# Nanobody replacements on the helical face of a sigma-70 factor

The surface covered by the nanobody is a helical face of a sigma-70 family RNA polymerase sigma factor from an Anaerolineales bacterium. It presents a mixture of aromatic, aliphatic and charged side chains. All structures here are computed, so every effect on binding is a prediction rather than a measurement.

Target sequence: MTISQTTSPYTTLQEQTDEALAQLARQDYAAFAALYRRYVTRVYRYCYSQTGNGQDAEDCTSQTFLAALEQIGRFRGQGSFAAWLFGIARRRCQDVGRRQARRQEVDQPPEMVDTAFEELIGLSYRQELLGCVERRLRTMTADRQEVLRLRFWAGLSTKETARVMRKGESAVKMLLARAVADLRERCLDET

Starting nanobody: QVQLVESGGALVQPGGSLRLSCAASGFINVFGTMRWYRQAPGKEREWVAGMPLLSDIKSYEDSVKGRFTISRDDARNTVYLQMNSLKPEDTAVYYCNVGGLKQYWGQGTQVTVSS

Modelled complex:
Amino acid sequence: MTISQTTSPYTTLQEQTDEALAQLARQDYAAFAALYRRYVTRVYRYCYSQTGNGQDAEDCTSQTFLAALEQIGRFRGQGSFAAWLFGIARRRCQDVGRRQARRQEVDQPPEMVDTAFEELIGLSYRQELLGCVERRLRTMTADRQEVLRLRFWAGLSTKETARVMRKGESAVKMLLARAVADLRERCLDET
Amino acid sequence: QVQLVESGGALVQPGGSLRLSCAASGFINVFGTMRWYRQAPGKEREWVAGMPLLSDIKSYEDSVKGRFTISRDDARNTVYLQMNSLKPEDTAVYYCNVGGLKQYWGQGTQVTVSS
């Protein structure tokens, strides 16, 4: 691995920006491996939130990184690598979602909830919340479902989420606020 | 070229435990997932557990959650499946799989759970 040697001698490969690593990854597998390590958990969490089971989530994760490796030359180094990567993940997971809808099977709730979701909803509600959230998520509009997945399972910023969804940032903030309010009304309003 | 060799299959009583091992040689594909599958007589091969490489993510088929644990020892190039509270329906040939650019399968190891 010599890619860090073409930059500052005090910068490790893991300290490079995503965009710098993506440029180097066009010709250096070590740079791509650094991006993989950085993103594999988040991509898996997102795919699991879409597919509802570990096997399909693993398949989508592998397909996402294989496609990203093949297409790395098309990432022009402008904008967010995360948004680009999750654009690929979204398309792969949509194909699996269509197969699952035809089978009419929904396996189990997502096993993993990232820290941003717990912080937003409050840790004290986590155990009661997951089952309700999974049920309610399936009945929300597609846009509300997707904004929650990108923000809380993919860990994307509002700006990155907007890029993936091809919407304005204000629209994404509004979708998120409505989706969270719906969850609070349906899942935290116990009588 | 990746070669996978499973071991640890045995005959055990219900409620017992086993640890399966999958030793890999030539294991350098960082974009793959280590998986366990099983196939009972007369049934289709089914996924049991998976673990993406270079991560601590672990996923399980519903019927084995809480009883089975997948783990990895990178120094030995080995993946494990700890199986606790075994039931007769866990009887199967267990296969190790590495998926990524190519699929690699082991030969399988027999697990039999009977009184």

Numbering runs sequentially along each chain, without an antibody numbering scheme. Replacements are always in the binder, and target residues are labelled as such. Each round is compared with the template, the best design up to that point.

## Round 1: L53N, L54F and L101F

Together, L53N, L54F and L101F are predicted to weaken binding. In the template's CDR2, the L53 backbone hydrogen-bonds to target Y36, and L54 lies against target Y36 and R37. In CDR3, L101 meets target L66. The variant cannot be placed reliably, and no single replacement can be blamed.

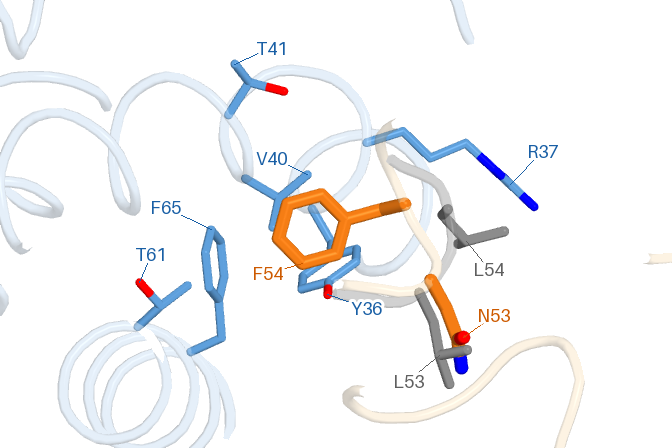
L54F and L53N laid onto the template's pose near target Y36 and R37, with old side chains gray, new ones orange and target residues blue. The close-ups each come from a single predicted structure, whose polar contacts are dashed; the discussion ignores those that don't recur across predictions.

## Round 2: V30I and L54K

After V30I and L54K, the binder is expected to lose affinity relative to the template. V30, in CDR1, only grazes target A33 and Y36, and the variant has no dependable pose. A lysine at 54 would sit near target R37, so charge repulsion is a possible cause.

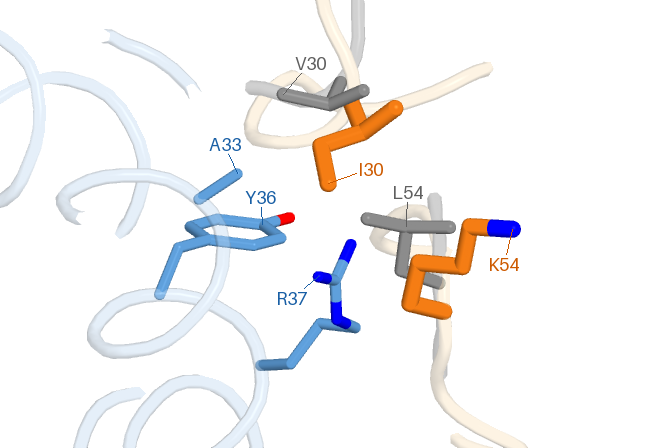
V30I and L54K beside target A33, Y36 and R37.

## Round 3: P52F

With P52F, predicted affinity rises sharply. The CDR2 proline hardly reaches target Y36 and V40, whereas phenylalanine rests against target Y44, E58 and T61, probably filling underused space. The binder shifts, bringing N29 against target L66 and costing S59 its hydrogen bond to target Y44. This variant becomes the template.

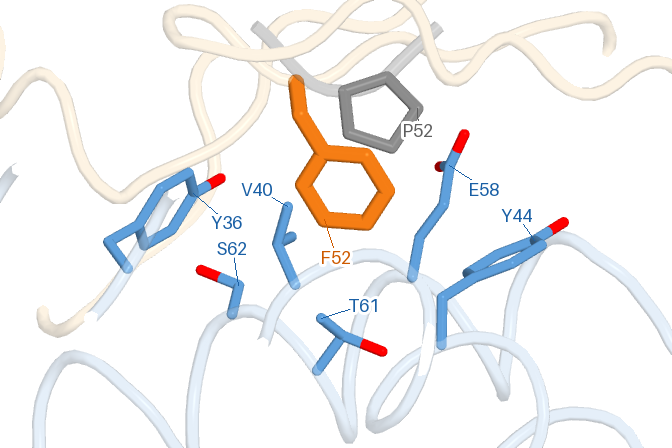
P52F among target Y36, V40, Y44, E58 and T61.

## Round 4: R35Y

The R35Y variant's affinity is estimated to be far below the template's. R35, in CDR1, forms salt bridges with target E58 and D59, and no credible complex emerges without it. A neutral tyrosine presumably cannot satisfy this acidic patch.

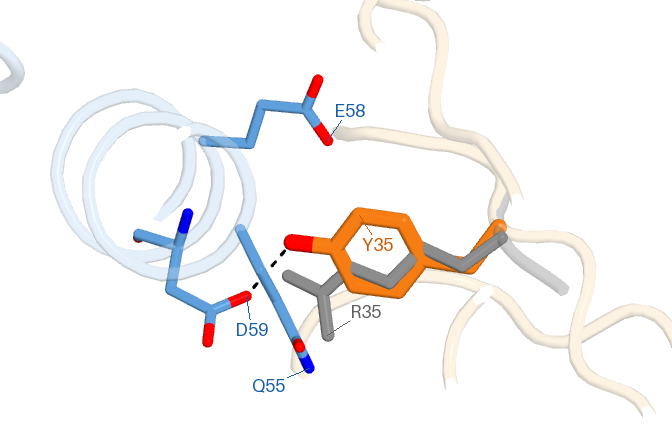
R35Y beside target Q55, E58 and D59.

## Round 5: F31I

Relative to the template, F31I makes the modelled interaction weaker. The CDR1 phenylalanine nestles among target Y29, F32, A33, Y36 and L69. Isoleucine loses target Y29 and L69, suggesting that it is too small to span this hydrophobic patch. The pose also shifts, breaking the hydrogen bond from binder Y37 to target Q55.

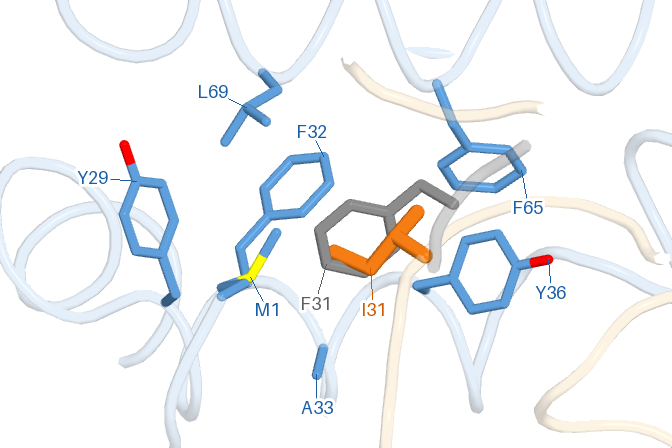
F31I among target Y29, F32, A33, Y36 and L69.

## Round 6: G100K

Modelled next is G100K, and it appears to impair binding severely. The CDR3 glycine skims target S62 and L66, while the lysine variant finds no reliable placement. A long, positive side chain may fit poorly here, though the contacts do not show why.

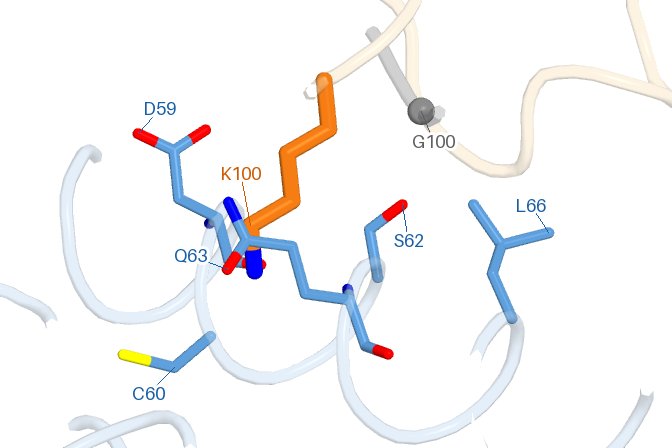
G100K laid onto the template's pose near target S62, Q63 and L66.

## Round 7: N29S and L101R

N29S with L101R is predicted to leave binding about as it is. Serine at 29 keeps little of the asparagine's contact with target L66, and arginine at 101 exchanges the leucine's contact there for a salt bridge to target E70. Gains and losses may cancel, and the template is unchanged.

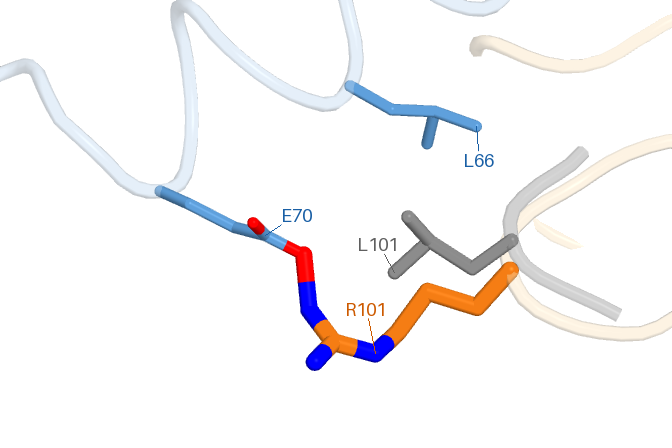
L101R beside target L66 and E70.

## Round 8: G99Y and L101R

After G99Y and L101R, the binder shows a predicted gain in affinity. G99 has no stable contact, but tyrosine lies along target D59, S62 and Q63 and hydrogen-bonds to the last. R101 pairs with target E70 while retaining target L66. Comparison with round 7 points toward the tyrosine, although it is never tested alone. Both replacements enter the template.

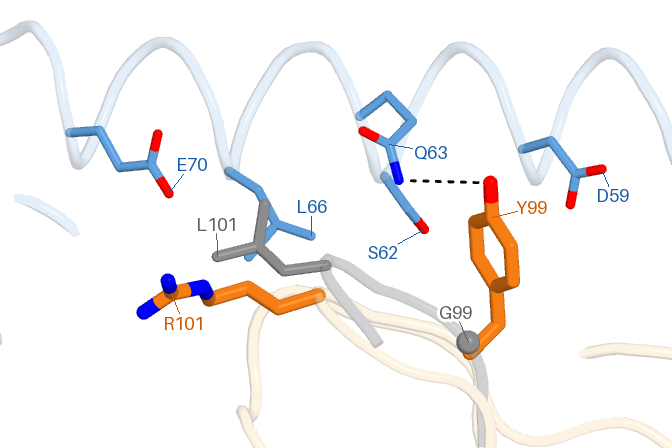
G99Y and L101R along target D59, S62, Q63, L66 and E70.

## Round 9: V30I

With V30I, computed affinity stays roughly level. Neither valine nor isoleucine holds a lasting contact in this pose, so the added methyl group apparently has little to offer. This casts suspicion on L54K in round 2, albeit on a different template. Valine stays.

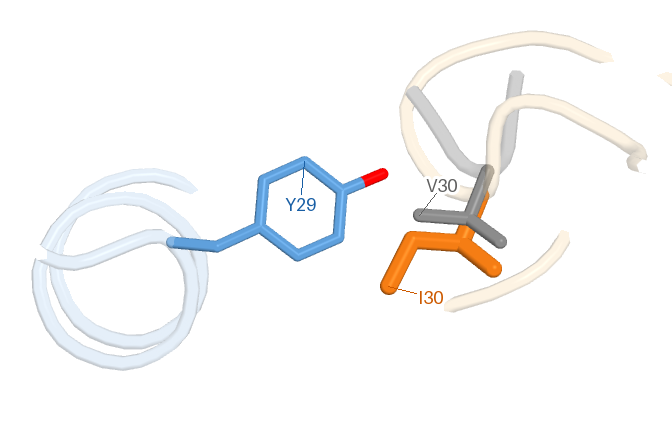
V30I near target Y29.

## Round 10: T33N, G50K and L54D

The variant carrying T33N, G50K and L54D is estimated to bind far more weakly than the template. T33 and G50 both brush target E58, and L54 leans on target Y36. No trustworthy pose results. Lysine might seem to suit the nearby glutamate, but the space a glycine occupies may be too tight for it.

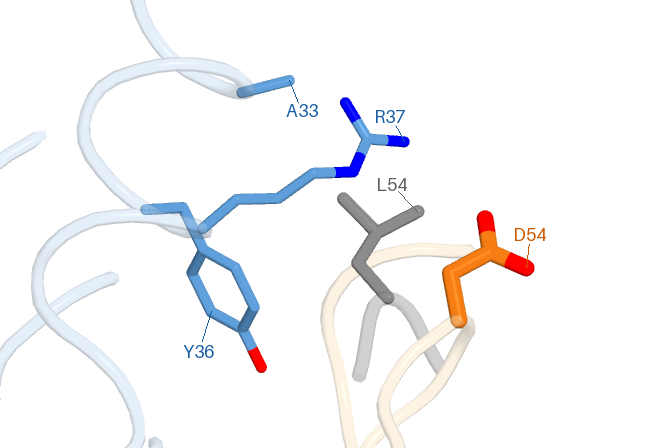
L54D laid onto the template's pose near target A33, Y36 and R37.

## Round 11: F52L, Y99S and G100E

Relative to the template, F52L, Y99S and G100E make the predicted interaction neither clearly stronger nor weaker. Leucine at 52 keeps target E58 and T61, trading target Y44 for S62. Serine gives up most of the contacts of Y99. Glutamate at 100 loses the glycine's backbone hydrogen bond to target Q63 but reaches target L66, so this position can accept a side chain.

New hydrogen bonds, from the F31 backbone to target S62 and from R35 to the target Q55 backbone, may compensate for the losses. The template is retained.

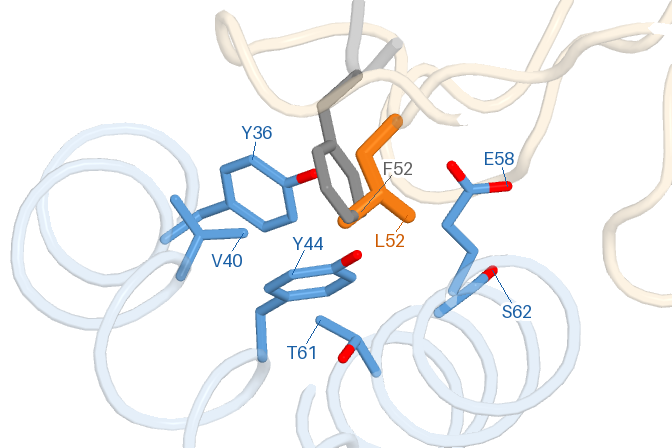
F52L among target Y44, E58, T61 and S62.

## Round 12: F31Y and G50Y

Modelled together, F31Y and G50Y appear to impair binding greatly. Y31 keeps the phenylalanine's partners and adds target Y29. Y50 goes well beyond the glycine's light touch on target E58, hydrogen-bonding to target Y44 and the target G54 backbone.

Meanwhile, binder W47 loses target G54, S59 loses its hydrogen bond to target E58, and R101 leaves target L66. The bulk at 50 may displace its neighbours, but the contacts alone do not explain so large a decline.

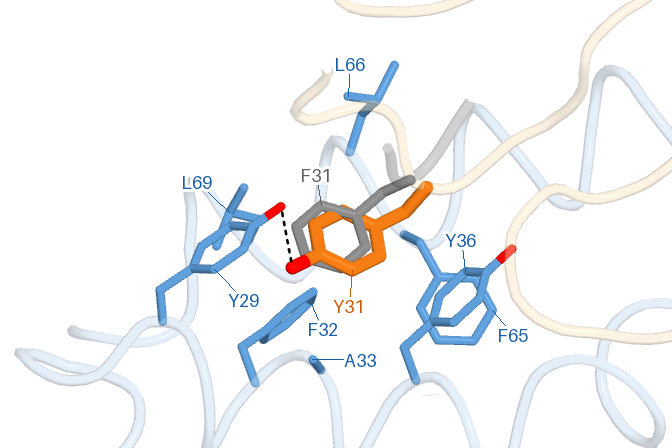
F31Y among target Y29, F32, A33, Y36 and L69.

## Round 13: T33K, L54I and S59E

T33K, L54I and S59E are jointly predicted to weaken binding substantially. The variant has no convincing pose. S59 hydrogen-bonds to target E58 in the template, so a glutamate there would plausibly be repelled. Lysine at 33 may also crowd that site, and the branched isoleucine may fit target Y36 differently from leucine.

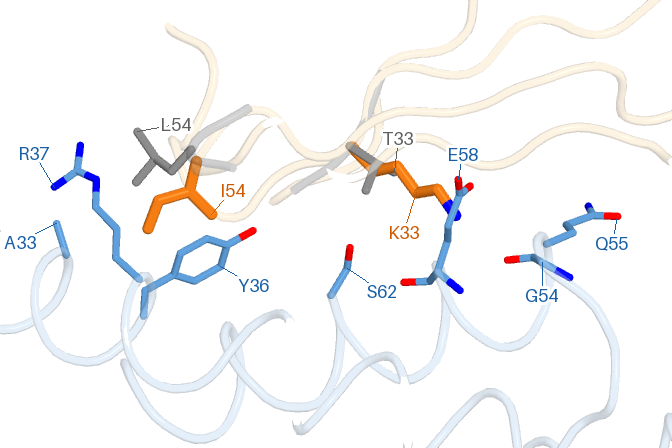
L54I and T33K laid onto the template's pose near target Y36, R37, E58 and S62.

## Round 14: G32S, T33V and L54D

After G32S, T33V and L54D, the binder is expected to gain affinity over the template. Like the glycine, S32 makes only slight contact with target S62. V33 settles against target E58 more fully than threonine, and D54 leaves target Y36 for a salt bridge with target R37. Binder F27, N29 and the V30 backbone also engage target Y29.

Credit cannot be divided, but L54D is evidently tolerable, which implicates its companions in round 10. All three replacements are carried forward.

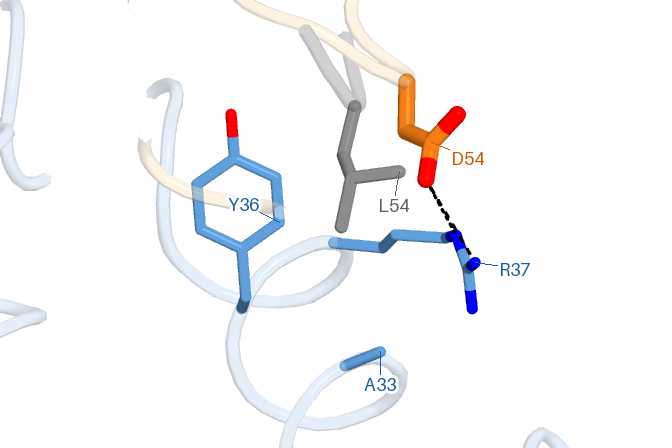
L54D beside target A33, Y36 and R37.

## Round 15: G50E

With G50E, predicted affinity falls steeply. The glycine sits just beside target E58, and the variant cannot be positioned with confidence. Repulsion may contribute, but lysine and tyrosine at 50 also accompany large losses, so lack of room is the inference that fits them all.

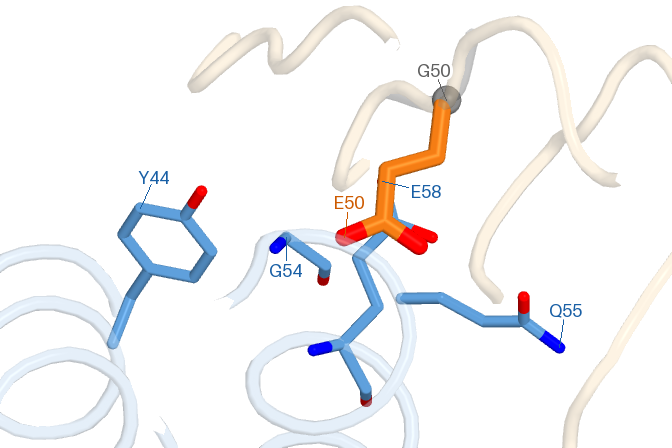
G50E laid onto the template's pose near target Y44, G54, Q55 and E58.

## Round 16: F27Y and L53S

The F27Y and L53S variant's affinity is estimated to be lower than the template's. Tyrosine at 27 retains little of the phenylalanine's contact with target Y29, and S53 lacks the backbone hydrogen bond to target Y36. Binder V30 also withdraws from target Y29, F32 and A33. Since serine has the same backbone atoms as leucine, a change in loop positioning is plausible. Neither replacement is kept.

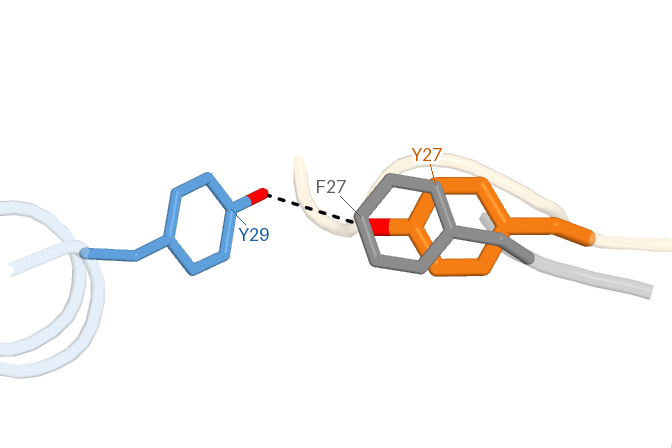
F27Y beside target Y29.

## What the target wants from a binder

The best design is that of round 14, which carries G32S, T33V, P52F, L54D, G99Y and L101R. It has a confidently modelled interface and is predicted to bind far better than the starting nanobody.

Final sequence: QVQLVESGGALVQPGGSLRLSCAASGFINVFSVMRWYRQAPGKEREWVAGMFLDSDIKSYEDSVKGRFTISRDDARNTVYLQMNSLKPEDTAVYYCNVYGRKQYWGQGTQVTVSS

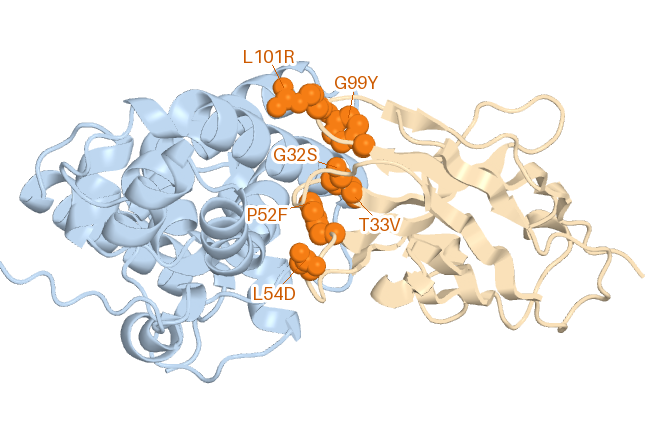
The whole final complex, with the target pale blue, the binder pale orange and side chains that differ from the start shown as orange spheres.

The predictions favor phenylalanine at binder position 31, against target F32, Y36 and L69, and a large hydrophobic residue at 52, between target V40, Y44 and T61. Around target E58 they favor arginine at 35, supported by a compact V33 and hydrogen bonds from W47 and S59. Binder F27 and V30 cover target Y29, while L53 holds its backbone to target Y36.

Toward the edges, the preferred design pairs D54 with target R37, R101 with target E70 and Y99 with target Q63, although each arrives alongside other replacements.

The predictions argue against removing R35, shrinking F31 to isoleucine, placing lysine at 100 or putting a large side chain in place of G50. More tentatively, they disfavor polar replacements of L53 and like charges facing the target, namely lysine at 54 and glutamate at 59.